# Lab notebook: nanobody variants against a Nocardioides sulfotransferase family protein

The target is a sulfotransferase family protein from Nocardioides, possibly one domain of it.

Target sequence: MCPVMCFADRGFVFLSMPKAGSTALQKHFARHAMILFRQPPGMKHMSAVTFETVLAPWLERYGHPRSDYETMCLVRDPLERAMSWWRYRARPEAAGQPNWTGDLSFAEFADRLISGEVPLGTSSNFVTDAAGAVIVDRMYRYEHLEAATAWMAEQLGIAPPVLEPTNVSPARQGEMDAGTRARLEEHYARDLGLYESAL

Starting nanobody (VHH), numbered sequentially from its first residue: QVQLQESGGGLVQPGGSLRLSCIASGRTDSILTIGWFRQVPGKERTFVSGIIVRYDFAYYVNSVKGRFTISRDRAKNTVYLQMNSLKPEDTAVYYCAAYDRSLREYYWGQGTQVTVSS

This is the structural model for those sequences.
């Protein structure tokens, strides 16, 4: 999973939303980052608010004022993101861990997700402040990874990398019935709006 | 310092339309997002819609998506909120707000009343 990668010295910071990051980004860009948090998950996937309240003031103290760089992230279709989590948490390696989904249909999982029993935060909470405004400068759709990497490579003065699939969850059979889709679309209405507006 | 001036509020019947304007002046180079909040008496201001000024990324709360459109005229330094299919629950004071990423604070306009009533 891709961590937050700070390139404030080159004008940007990549924030890594859970289940919407790409391991390919870490492979090609991590060596250019001035700061990279590999652990723990809360630092690795720091939200925009956490970045602005914790890391940005620290960067400013050491010569990187907030006005000199943009924050950016990838944004994923929230239904696909939920499906990705459900498939990922069904791995045999996760059996016996909290939030294992191996014995849940997707519909049963969706019920738990809507009720707040799943520790998968929303895309909107990741990129907005408490008042609800988006405070991330640049958002790319997950499917537009090539555009995101081209932009990052340009800021770094390097050739755009050739991307290969590197982080594939095991295949898991399951379809999203129309009722479950409707309920999730209502639950993720804000996230859908953000995703549909992203680059 | 940034100053924000709203206009375009008023009384309209359900199903009607209004267009709000927000003119931004002063030093706007640190402004990340400009947008609209609304406030019903006795309640906190709630976010409605915003636009990221660097590349005009528009975003909305779900209750207004499809009915409201935010847009920007860069030459006039003005942000618009086109409000269509207005409902009584859209009645509120609408505030233009600009988030300054360097200060991590908002600038606010004075507010403009929108009333949707038959």
């Amino acid at each position: 999973m891709c961590p937050v990668m700070c390139f404030a010295d080159r004008g940007f910071v990549f924030l890594s939303m859970p289940k919407a990051g790409s391991t390919a980004l870490q492979k090609h860009f991590a060596r250019h980052a001035m700061i990279l948090f590999r652990q723990p998950p809360g630092m690795k996937h720091m939200s925009a608010v956490t970045f602005e309240t914790v890391l940005a003031p620290w960067l400013e103290r050491y010569g990187h004022p907030r006005s000199d760089y943009e924050t950016m992230c990838l944004v994923r279709d929230p239904l696909e993101r939920a499906m990705s989590w459900w498939r990922y948490r069904a791995r045999p390696e996760a059996a016996g861990q909290p939030n294992w989904t191996g014995d849940l249909s997707f519909a049963e999982f969706a019920d738990r997700l809507i009720s707040g029993e799943v520790p998968l935060g929303t895309s909107s909470n990741f990129v907005t402040d408490a008042a609800g405004a988006v405070i991330v400068d640049r958002m790319y759709r997950y499917e537009h990874l090539e555009a995101a990497t081209a932009w990052m490579a340009e800021q770094l003065g390097i050739a755009p990398p050739v991307l290969e699939p590197t982080n594939v969850s095991p295949a898991r059979q399951g379809e999203m019935d129309a009722g479950t889709r409707a309920r999730l679309e209502e639950h993720y209405a804000r996230d859908l709006g953000l995703y549909e507006s992203a680059l | 310092q940034v100053q924000l001036q709203e206009s375009g509020g008023g009384l309209v019947q359900p199903g009607g339309s209004l267009r709000l304007s927000c003119i931004a002046s002063g030093r706007t180079d640190s402004i990340l997002t400009i947008g609209w909040f609304r406030q019903v008496p006795g309640k906190e201001r709630t976010f409605v819609s915003g636009i990221i000024v660097r590349y005009d990324f528009a975003y909305y709360v779900n209750s207004v998506k499809g009915r409201f459109t935010i847009s920007r005229d860069r030459a006039k330094n003005t942000v618009y909120l086109q409000m269509n299919s207005l409902k009584p629950e859209d009645t509120a004071v609408y505030y233009c707000a600009a988030y300054d990423r360097s200060l991590r604070e908002y600038y606010w306009g004075q507010g403009t009343q929108v009333t949707v009533s038959s």

All structures here are computed, and the binding labels derive from how those predicted interfaces score, not from any measurement.

## 1. T33N

The starting nanobody serves as the first template, meaning the best design so far, on which each variant is built. The mutation is T33N, in CDR1. T33 sits beside A133 and V134 in a target loop and makes only slight contact with them.

The variant is predicted to be deleterious, so the template stays as it is. N33 does gain something in the model: its side chain hydrogen-bonds to the backbone of V134. The contacts therefore don't explain the loss. An added hydrogen bond is evidently no guarantee of a better prediction.

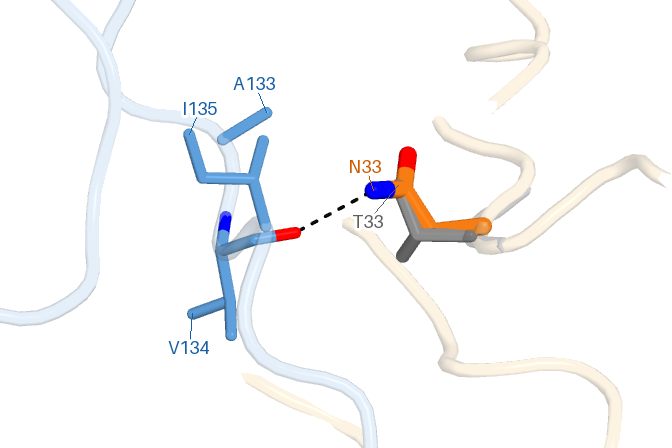
T33N in CDR1, with the old side chain in gray, the new one in orange and target residues A133, V134 and I135 in blue. These views use one predicted model apiece and draw its polar contacts as dashes; the text follows the consensus of the predictions, so the two can differ.

## 2. R101Y

This mutation, R101Y, falls in CDR3. R101 forms a salt bridge with the target's D137 and also lies against R66, a neighbor of like charge.

Predicted affinity decreases sharply, and the template is kept. The model gives no dependable placement for Y101, so its contacts can't be read. A likely reason is charge: tyrosine is neutral and cannot replace the salt bridge to D137. Relief from the repulsion of R66 apparently doesn't make up for that.

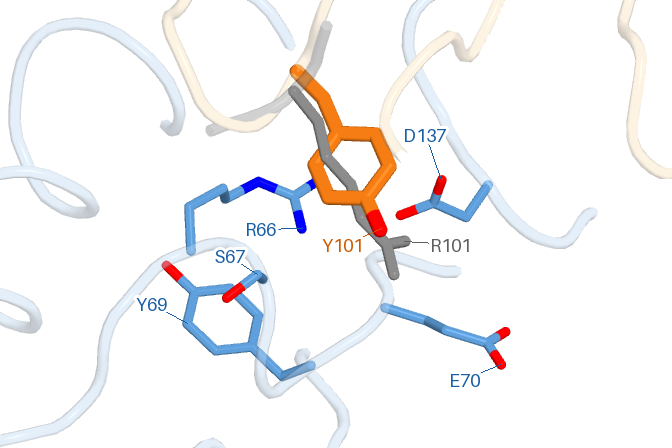
R101Y in CDR3, shown with target residues R66, S67, Y69, E70 and D137.

## 3. L32G

L32G removes a whole side chain from CDR1. L32 rests against I135 and D137 in the target's loop, giving the binder a greasy contact with I135.

In silico, the variant underperforms the template by a wide margin and is not carried forward. The complex is no longer modelled with confidence around G32. Glycine has no side chain to cover I135, so the loss of hydrophobic contact probably contributes.

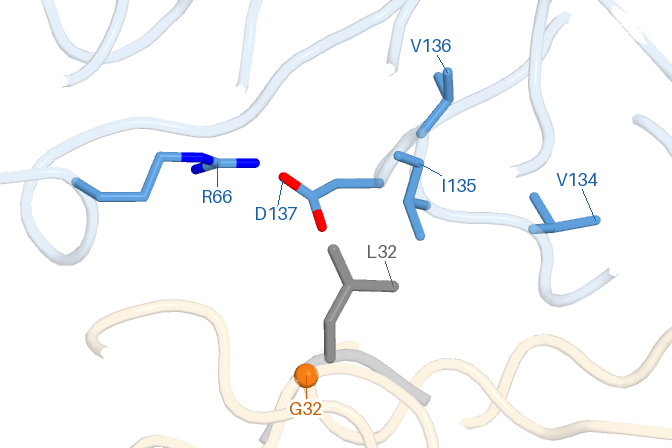
L32G in CDR1, shown with target residues R66, V134, I135, V136 and D137.

## 4. A58T

A58T is a small enlargement in CDR2. A58 faces S197, near the end of a target helix, and its own backbone makes a hydrogen bond to that serine.

The mutation is predicted to be neutral, and the template remains unchanged. T58 keeps the same backbone hydrogen bond to S197. That fits the result: the contact doesn't depend on the side chain, and the slightly larger, more polar threonine gains no recorded contact of its own.

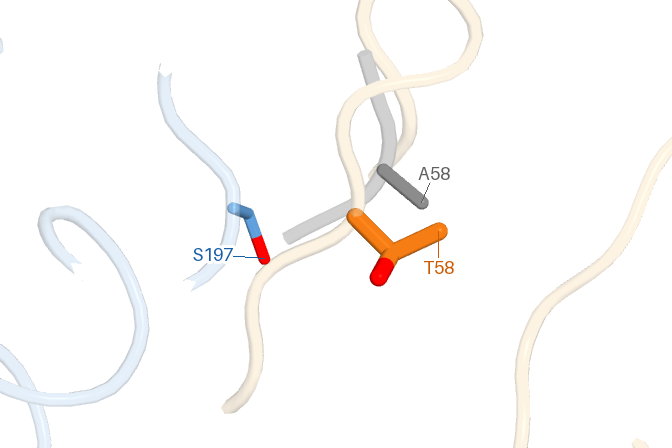
A58T in CDR2, shown with target residue S197.

## 5. F57R

Here a large aromatic in CDR2 gives way to a long, charged side chain: F57R. F57 lies against M139, L194, S197 and A198, a patch that mixes greasy and polar surface.

The variant outperforms the template in silico and replaces it, so R57 is carried forward. The arginine side chain hydrogen-bonds to the backbone of S197 and A198 and still rests on S197, though it comes near R141, which has the same charge. The gain probably reflects polarity: arginine can satisfy backbone groups that phenylalanine cannot.

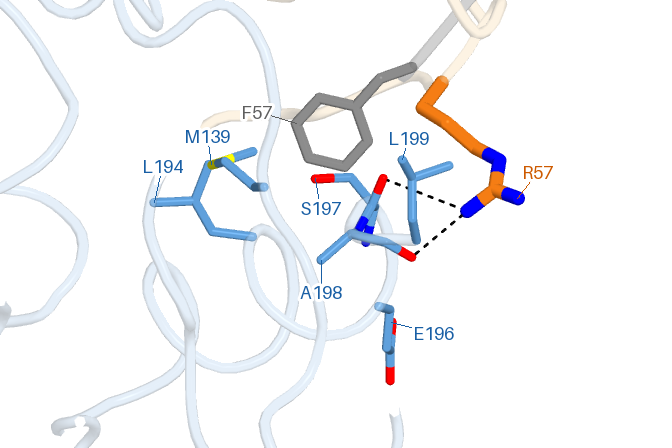
F57R in CDR2, shown with target residues M139, L194, E196, S197, A198 and L199.

## 6. T33N

T33N returns, now on the template carrying R57. T33 still makes only light contact with the target's A133 and V134.

Again the mutation is predicted to be deleterious, and T33 stays. N33 forms the same side-chain hydrogen bond to the backbone of V134 as before. The change at position 57 hasn't altered the verdict, and the contacts still offer no clear reason for it.

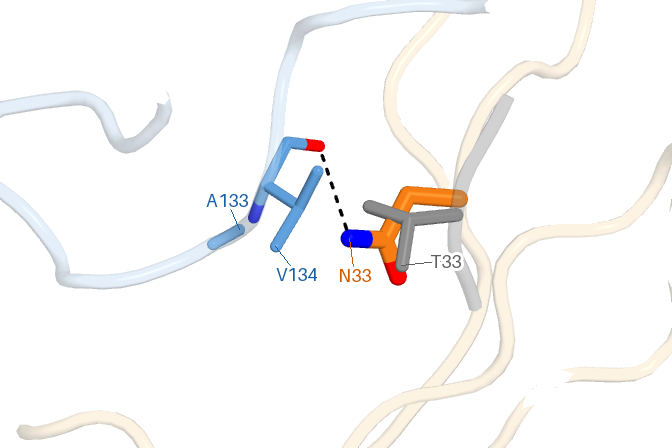
T33N on the template with R57, shown with target residues A133 and V134.

## 7. Y59V

Y59V trims a CDR2 aromatic down to a small aliphatic. Y59 covers A133, V134 and L194, and its side chain hydrogen-bonds to the backbone of V134.

Predicted affinity falls a long way, and Y59 is retained. V59 merely grazes V134 and S197. Valine is greasy, like the surface it faces, so size is the likelier problem: it is too short to cover the area the tyrosine covered, and it has no polar group to replace the hydrogen bond.

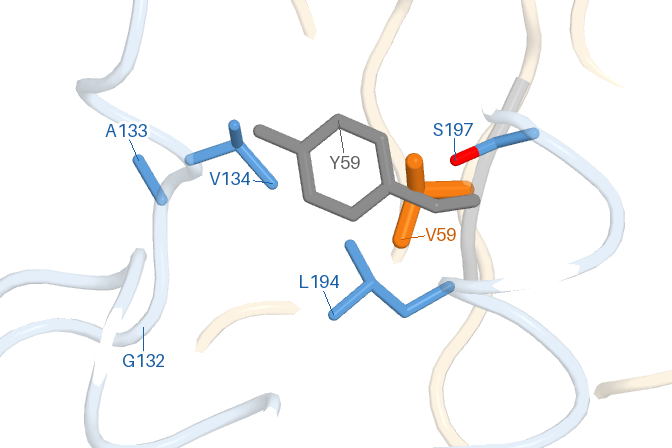
Y59V in CDR2, shown with target residues G132, A133, V134, L194 and S197.

## 8. L32F

Position 32 is tested with more bulk rather than less: L32F. In the current template, L32 touches I135, V136 and D137 of the target.

The mutation is predicted to be strongly deleterious, so leucine remains. No reliable position emerges for F32. Phenylalanine is as hydrophobic as the site seems to ask for, which points to size or shape. Together with L32G, this suggests a side chain of intermediate size suits the spot.

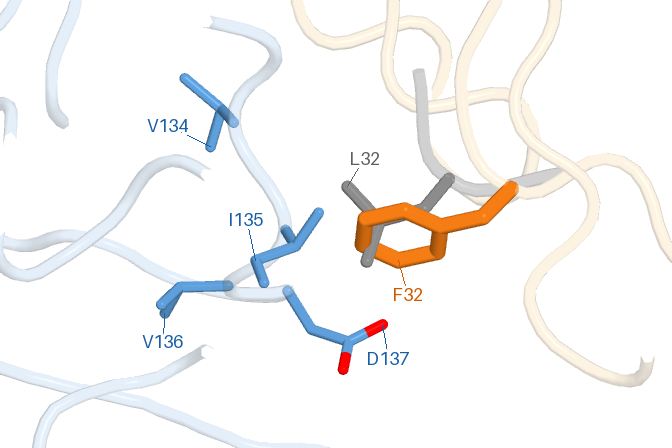
L32F in CDR1, shown with target residues V134, I135, V136 and D137.

## 9. L32F + I52F + R104F

Three phenylalanines go in together: L32F in CDR1, I52F in CDR2 and R104F in CDR3. L32 contacts I135, V136 and D137; I52 rests on V134; R104 touches E52 and forms a salt bridge with E60 on a target helix.

This variant fares far worse than the template in silico, and none of its mutations is kept. All three new side chains lack a trustworthy placement. L32F alone already gives a large predicted loss, so the shares of I52F and R104F can't be separated here. Losing the positive charge opposite E60 may add to the problem.

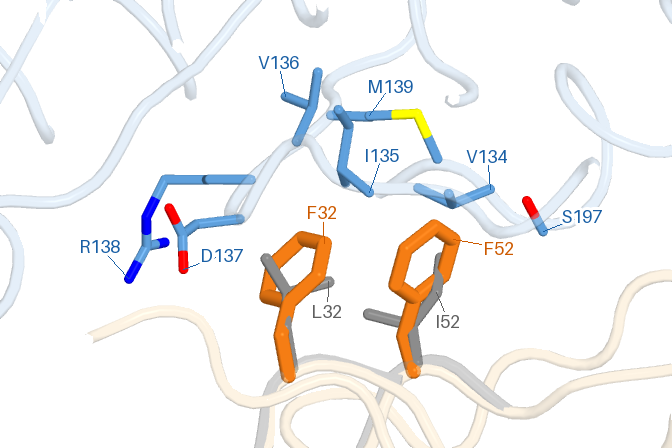
L32F and I52F from the triple variant, laid onto the earlier design's pose, with target residues V134, I135, V136, D137, R138, M139 and S197.

## 10. I52Y

I52Y places a large aromatic in the middle of CDR2. I52 is a compact, greasy residue sitting on the target's V134.

A large drop in predicted affinity follows, and isoleucine stays in the template. The model doesn't settle on a position for Y52. Tyrosine is both bulkier and more polar than isoleucine, so either property could be at fault; a poor fit over small V134 is a reasonable inference.

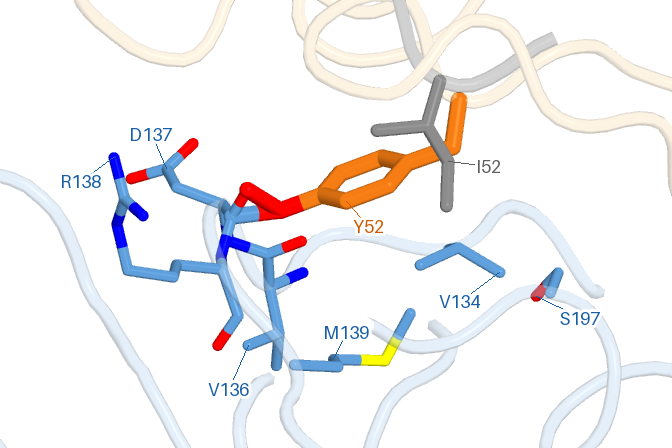
I52Y in CDR2, shown with target residues V134, V136, D137, R138, M139 and S197.

## 11. L32F + R57I + R104H

This variant joins L32F with R57I in CDR2 and R104H in CDR3. L32 touches I135, V136 and D137. R57 hydrogen-bonds through its side chain to the backbone of S197 and A198, while R104 packs on E52 and pairs with E60.

The combination is predicted to be heavily deleterious, and the template is unchanged. None of the three replacements is placed with confidence. L32F is again enough to account for a large loss, so R57I and R104H can't be judged separately, although isoleucine certainly cannot hydrogen-bond through its side chain as R57 does.

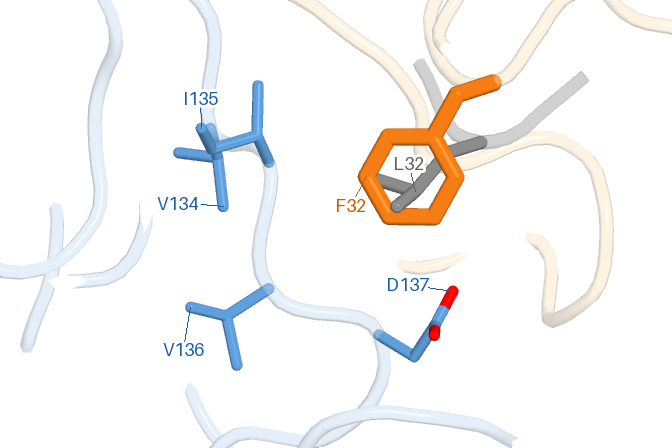
L32F from the triple variant, shown with target residues V134, I135, V136 and D137.

## 12. Y99W

Y99W exchanges one CDR3 aromatic for a larger one. Y99 rests against I135 in the target's loop.

The mutation is predicted to be beneficial, and W99 joins R57 in the template. Tryptophan keeps the contact with I135 and extends to E52 on a helix. Nearby, the binder's R104 also comes into contact with R66. The wider aromatic surface is the probable reason, since it reaches two target residues instead of one.

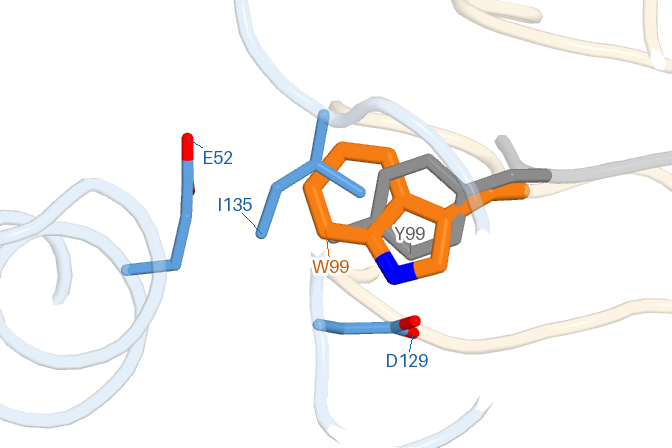
Y99W in CDR3, shown with target residues E52, D129 and I135.

## 13. S102D

S102D adds a negative charge to CDR3. S102 lies at the edge of the contact, just brushing the target's R66 and S67.

The variant underperforms the template in silico, so S102 stays. D102 touches the same two residues equally lightly, while the binder's R104 loses its contact with R66. An acid near R66 might look attractive on charge alone, but no salt bridge appears in the model. The contacts leave the cause uncertain.

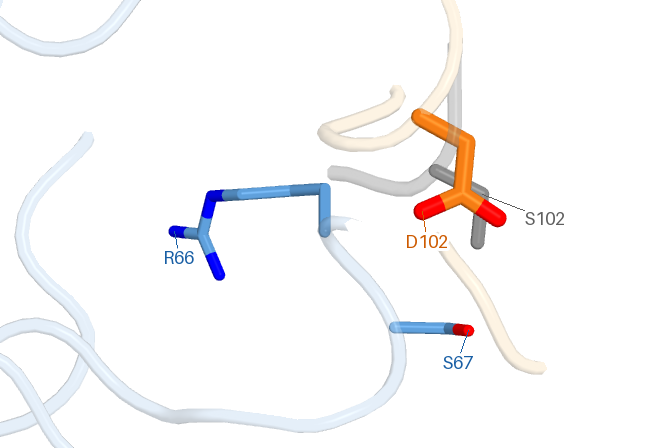
S102D in CDR3, shown with target residues R66 and S67.

## 14. S30N + Y55T + Y59F

Three mutations arrive together: S30N in CDR1, with Y55T and Y59F in CDR2. S30 only skims S67. Y55 packs on R138 and L199. Y59 covers A133, V134 and L194 and hydrogen-bonds to the backbone of V134.

The triple variant is predicted to be beneficial, and all three mutations enter the template. N30 still only skims S67, and T55 keeps L199 but gives up R138. F59 loses the hydrogen bond yet spreads over V134, M139, L194 and S197. Elsewhere, T33 now hydrogen-bonds to the backbone of V134, and I52 reaches D137. Greasy contact through F59 may help, but no variant isolates any of the three.

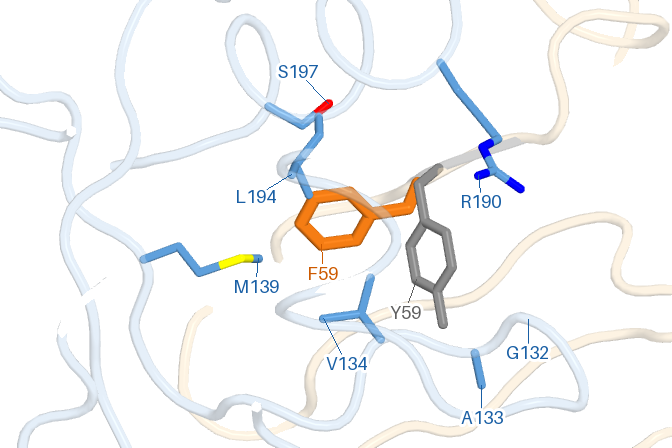
Y59F from the triple variant, shown with target residues G132, A133, V134, M139, R190, L194 and S197.

## 15. D29S

D29S removes a negative charge from CDR1. D29 has no lasting contact with the target.

The variant ranks level with the template, a neutral prediction, and D29 is kept. S29 likewise touches nothing on the target. With no contact before or after, little change is what one would expect.

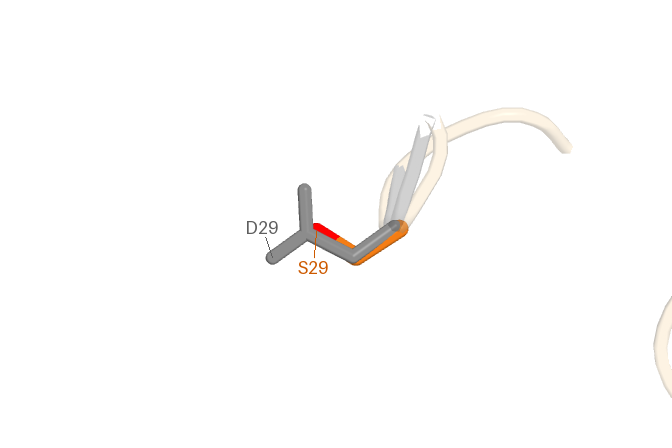
D29S in CDR1, with no target residue close enough to be drawn.

## 16. R104M

R104M, in CDR3, trades a charged side chain for a flexible, uncharged one. R104 now hydrogen-bonds to the backbone of E52, packs on E52, P57 and R66, and forms a salt bridge with E60.

Predicted affinity decreases greatly, and the arginine stays. M104 has no dependable pose. Methionine can still make greasy contacts, but it carries no charge to pair with E60, which is the likeliest source of the loss.

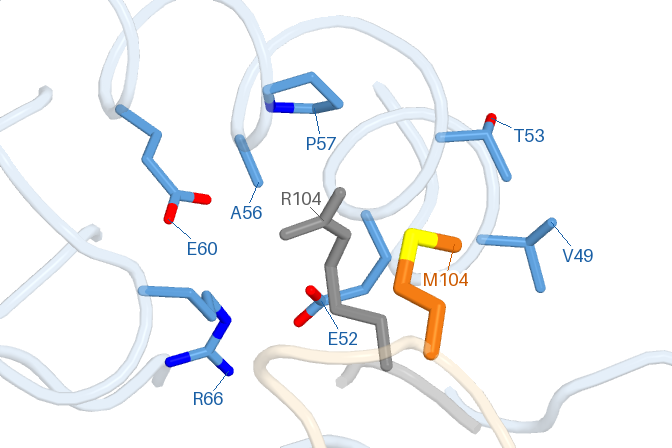
R104M in CDR3, laid onto the earlier design's pose, with target residues V49, E52, T53, A56, P57, E60 and R66.

## 17. R54H

R54H alters the CDR2 residue facing E70 on a target strand. R54 packs on E70 and forms a salt bridge with it.

The mutation is predicted to be strongly deleterious, and R54 remains. H54 still touches E70 and hydrogen-bonds to it, but the salt bridge is gone. The binder's A58 also loses its backbone hydrogen bond to S197, and F59 lets go of M139 and S197. Histidine is shorter and mostly neutral at ordinary pH, so a hydrogen bond seems a weak substitute for full charge pairing.

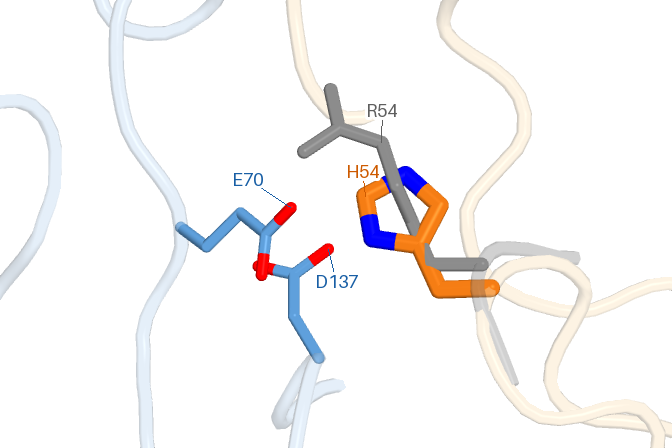
R54H in CDR2, shown with target residues E70 and D137.

## 18. T33G + F59N + R101Y

The mutations are T33G in CDR1, F59N in CDR2 and R101Y in CDR3. T33 hydrogen-bonds to the backbone of V134; F59 covers V134, M139, L194 and S197; R101 pairs with D137 while packing on R66 and S67.

This variant falls far behind the template in silico, and nothing is carried forward. None of the new residues is confidently placed. R101Y alone gave a large predicted loss on the starting design, so it may dominate here. Asparagine's small, polar side chain also suits a greasy patch poorly, but its share is unknown.

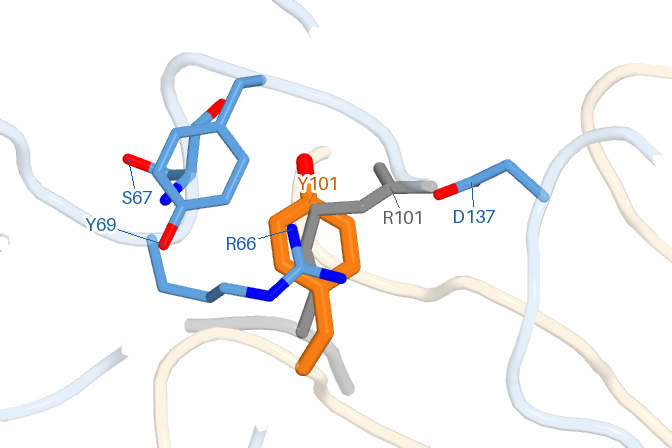
R101Y from the triple variant, laid onto the earlier design's pose, with target residues R66, S67, Y69 and D137.

## The overall best design

The best design is the template from variant 14, carrying S30N + Y55T + F57R + Y59F + Y99W. It is predicted to be far better than the starting nanobody.

Best design: QVQLQESGGGLVQPGGSLRLSCIASGRTDNILTIGWFRQVPGKERTFVSGIIVRTDRAFYVNSVKGRFTISRDRAKNTVYLQMNSLKPEDTAVYYCAAWDRSLREYYWGQGTQVTVSS

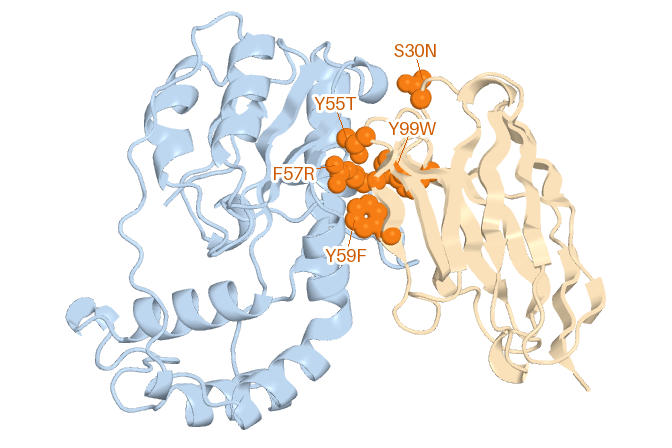
The whole complex, with the target in pale blue, the binder in pale orange and the side chains that differ from the start as orange spheres.

## What this target wants from a binder

The predictions favor a binder that matches greasy contacts to the target's 131–137 loop and places positive charges opposite the acids around it. At position 32, leucine is favored: glycine and phenylalanine both bring large predicted losses. Isoleucine at 52 suits V134 better than tyrosine does. Position 59 favors a broad aromatic; valine fails there in the model, while phenylalanine's benefit is seen only alongside other mutations. At 99, tryptophan is favored over tyrosine, spanning I135 and E52.

Arginine is the side chain to keep at 54, 101 and 104, where it pairs with E70, D137 and E60. Each of these positions has a single-mutation variant in which losing the arginine is strongly deleterious in silico. At 57, arginine is favored over phenylalanine because it can probably bond to the backbone near S197 and A198.

Threonine at 33 is preferred to asparagine, for reasons the contacts don't reveal. Positions 29 and 58 tolerate the changes tried, whereas an acid at 102 is best avoided. The separate effects of N30 and T55 remain open.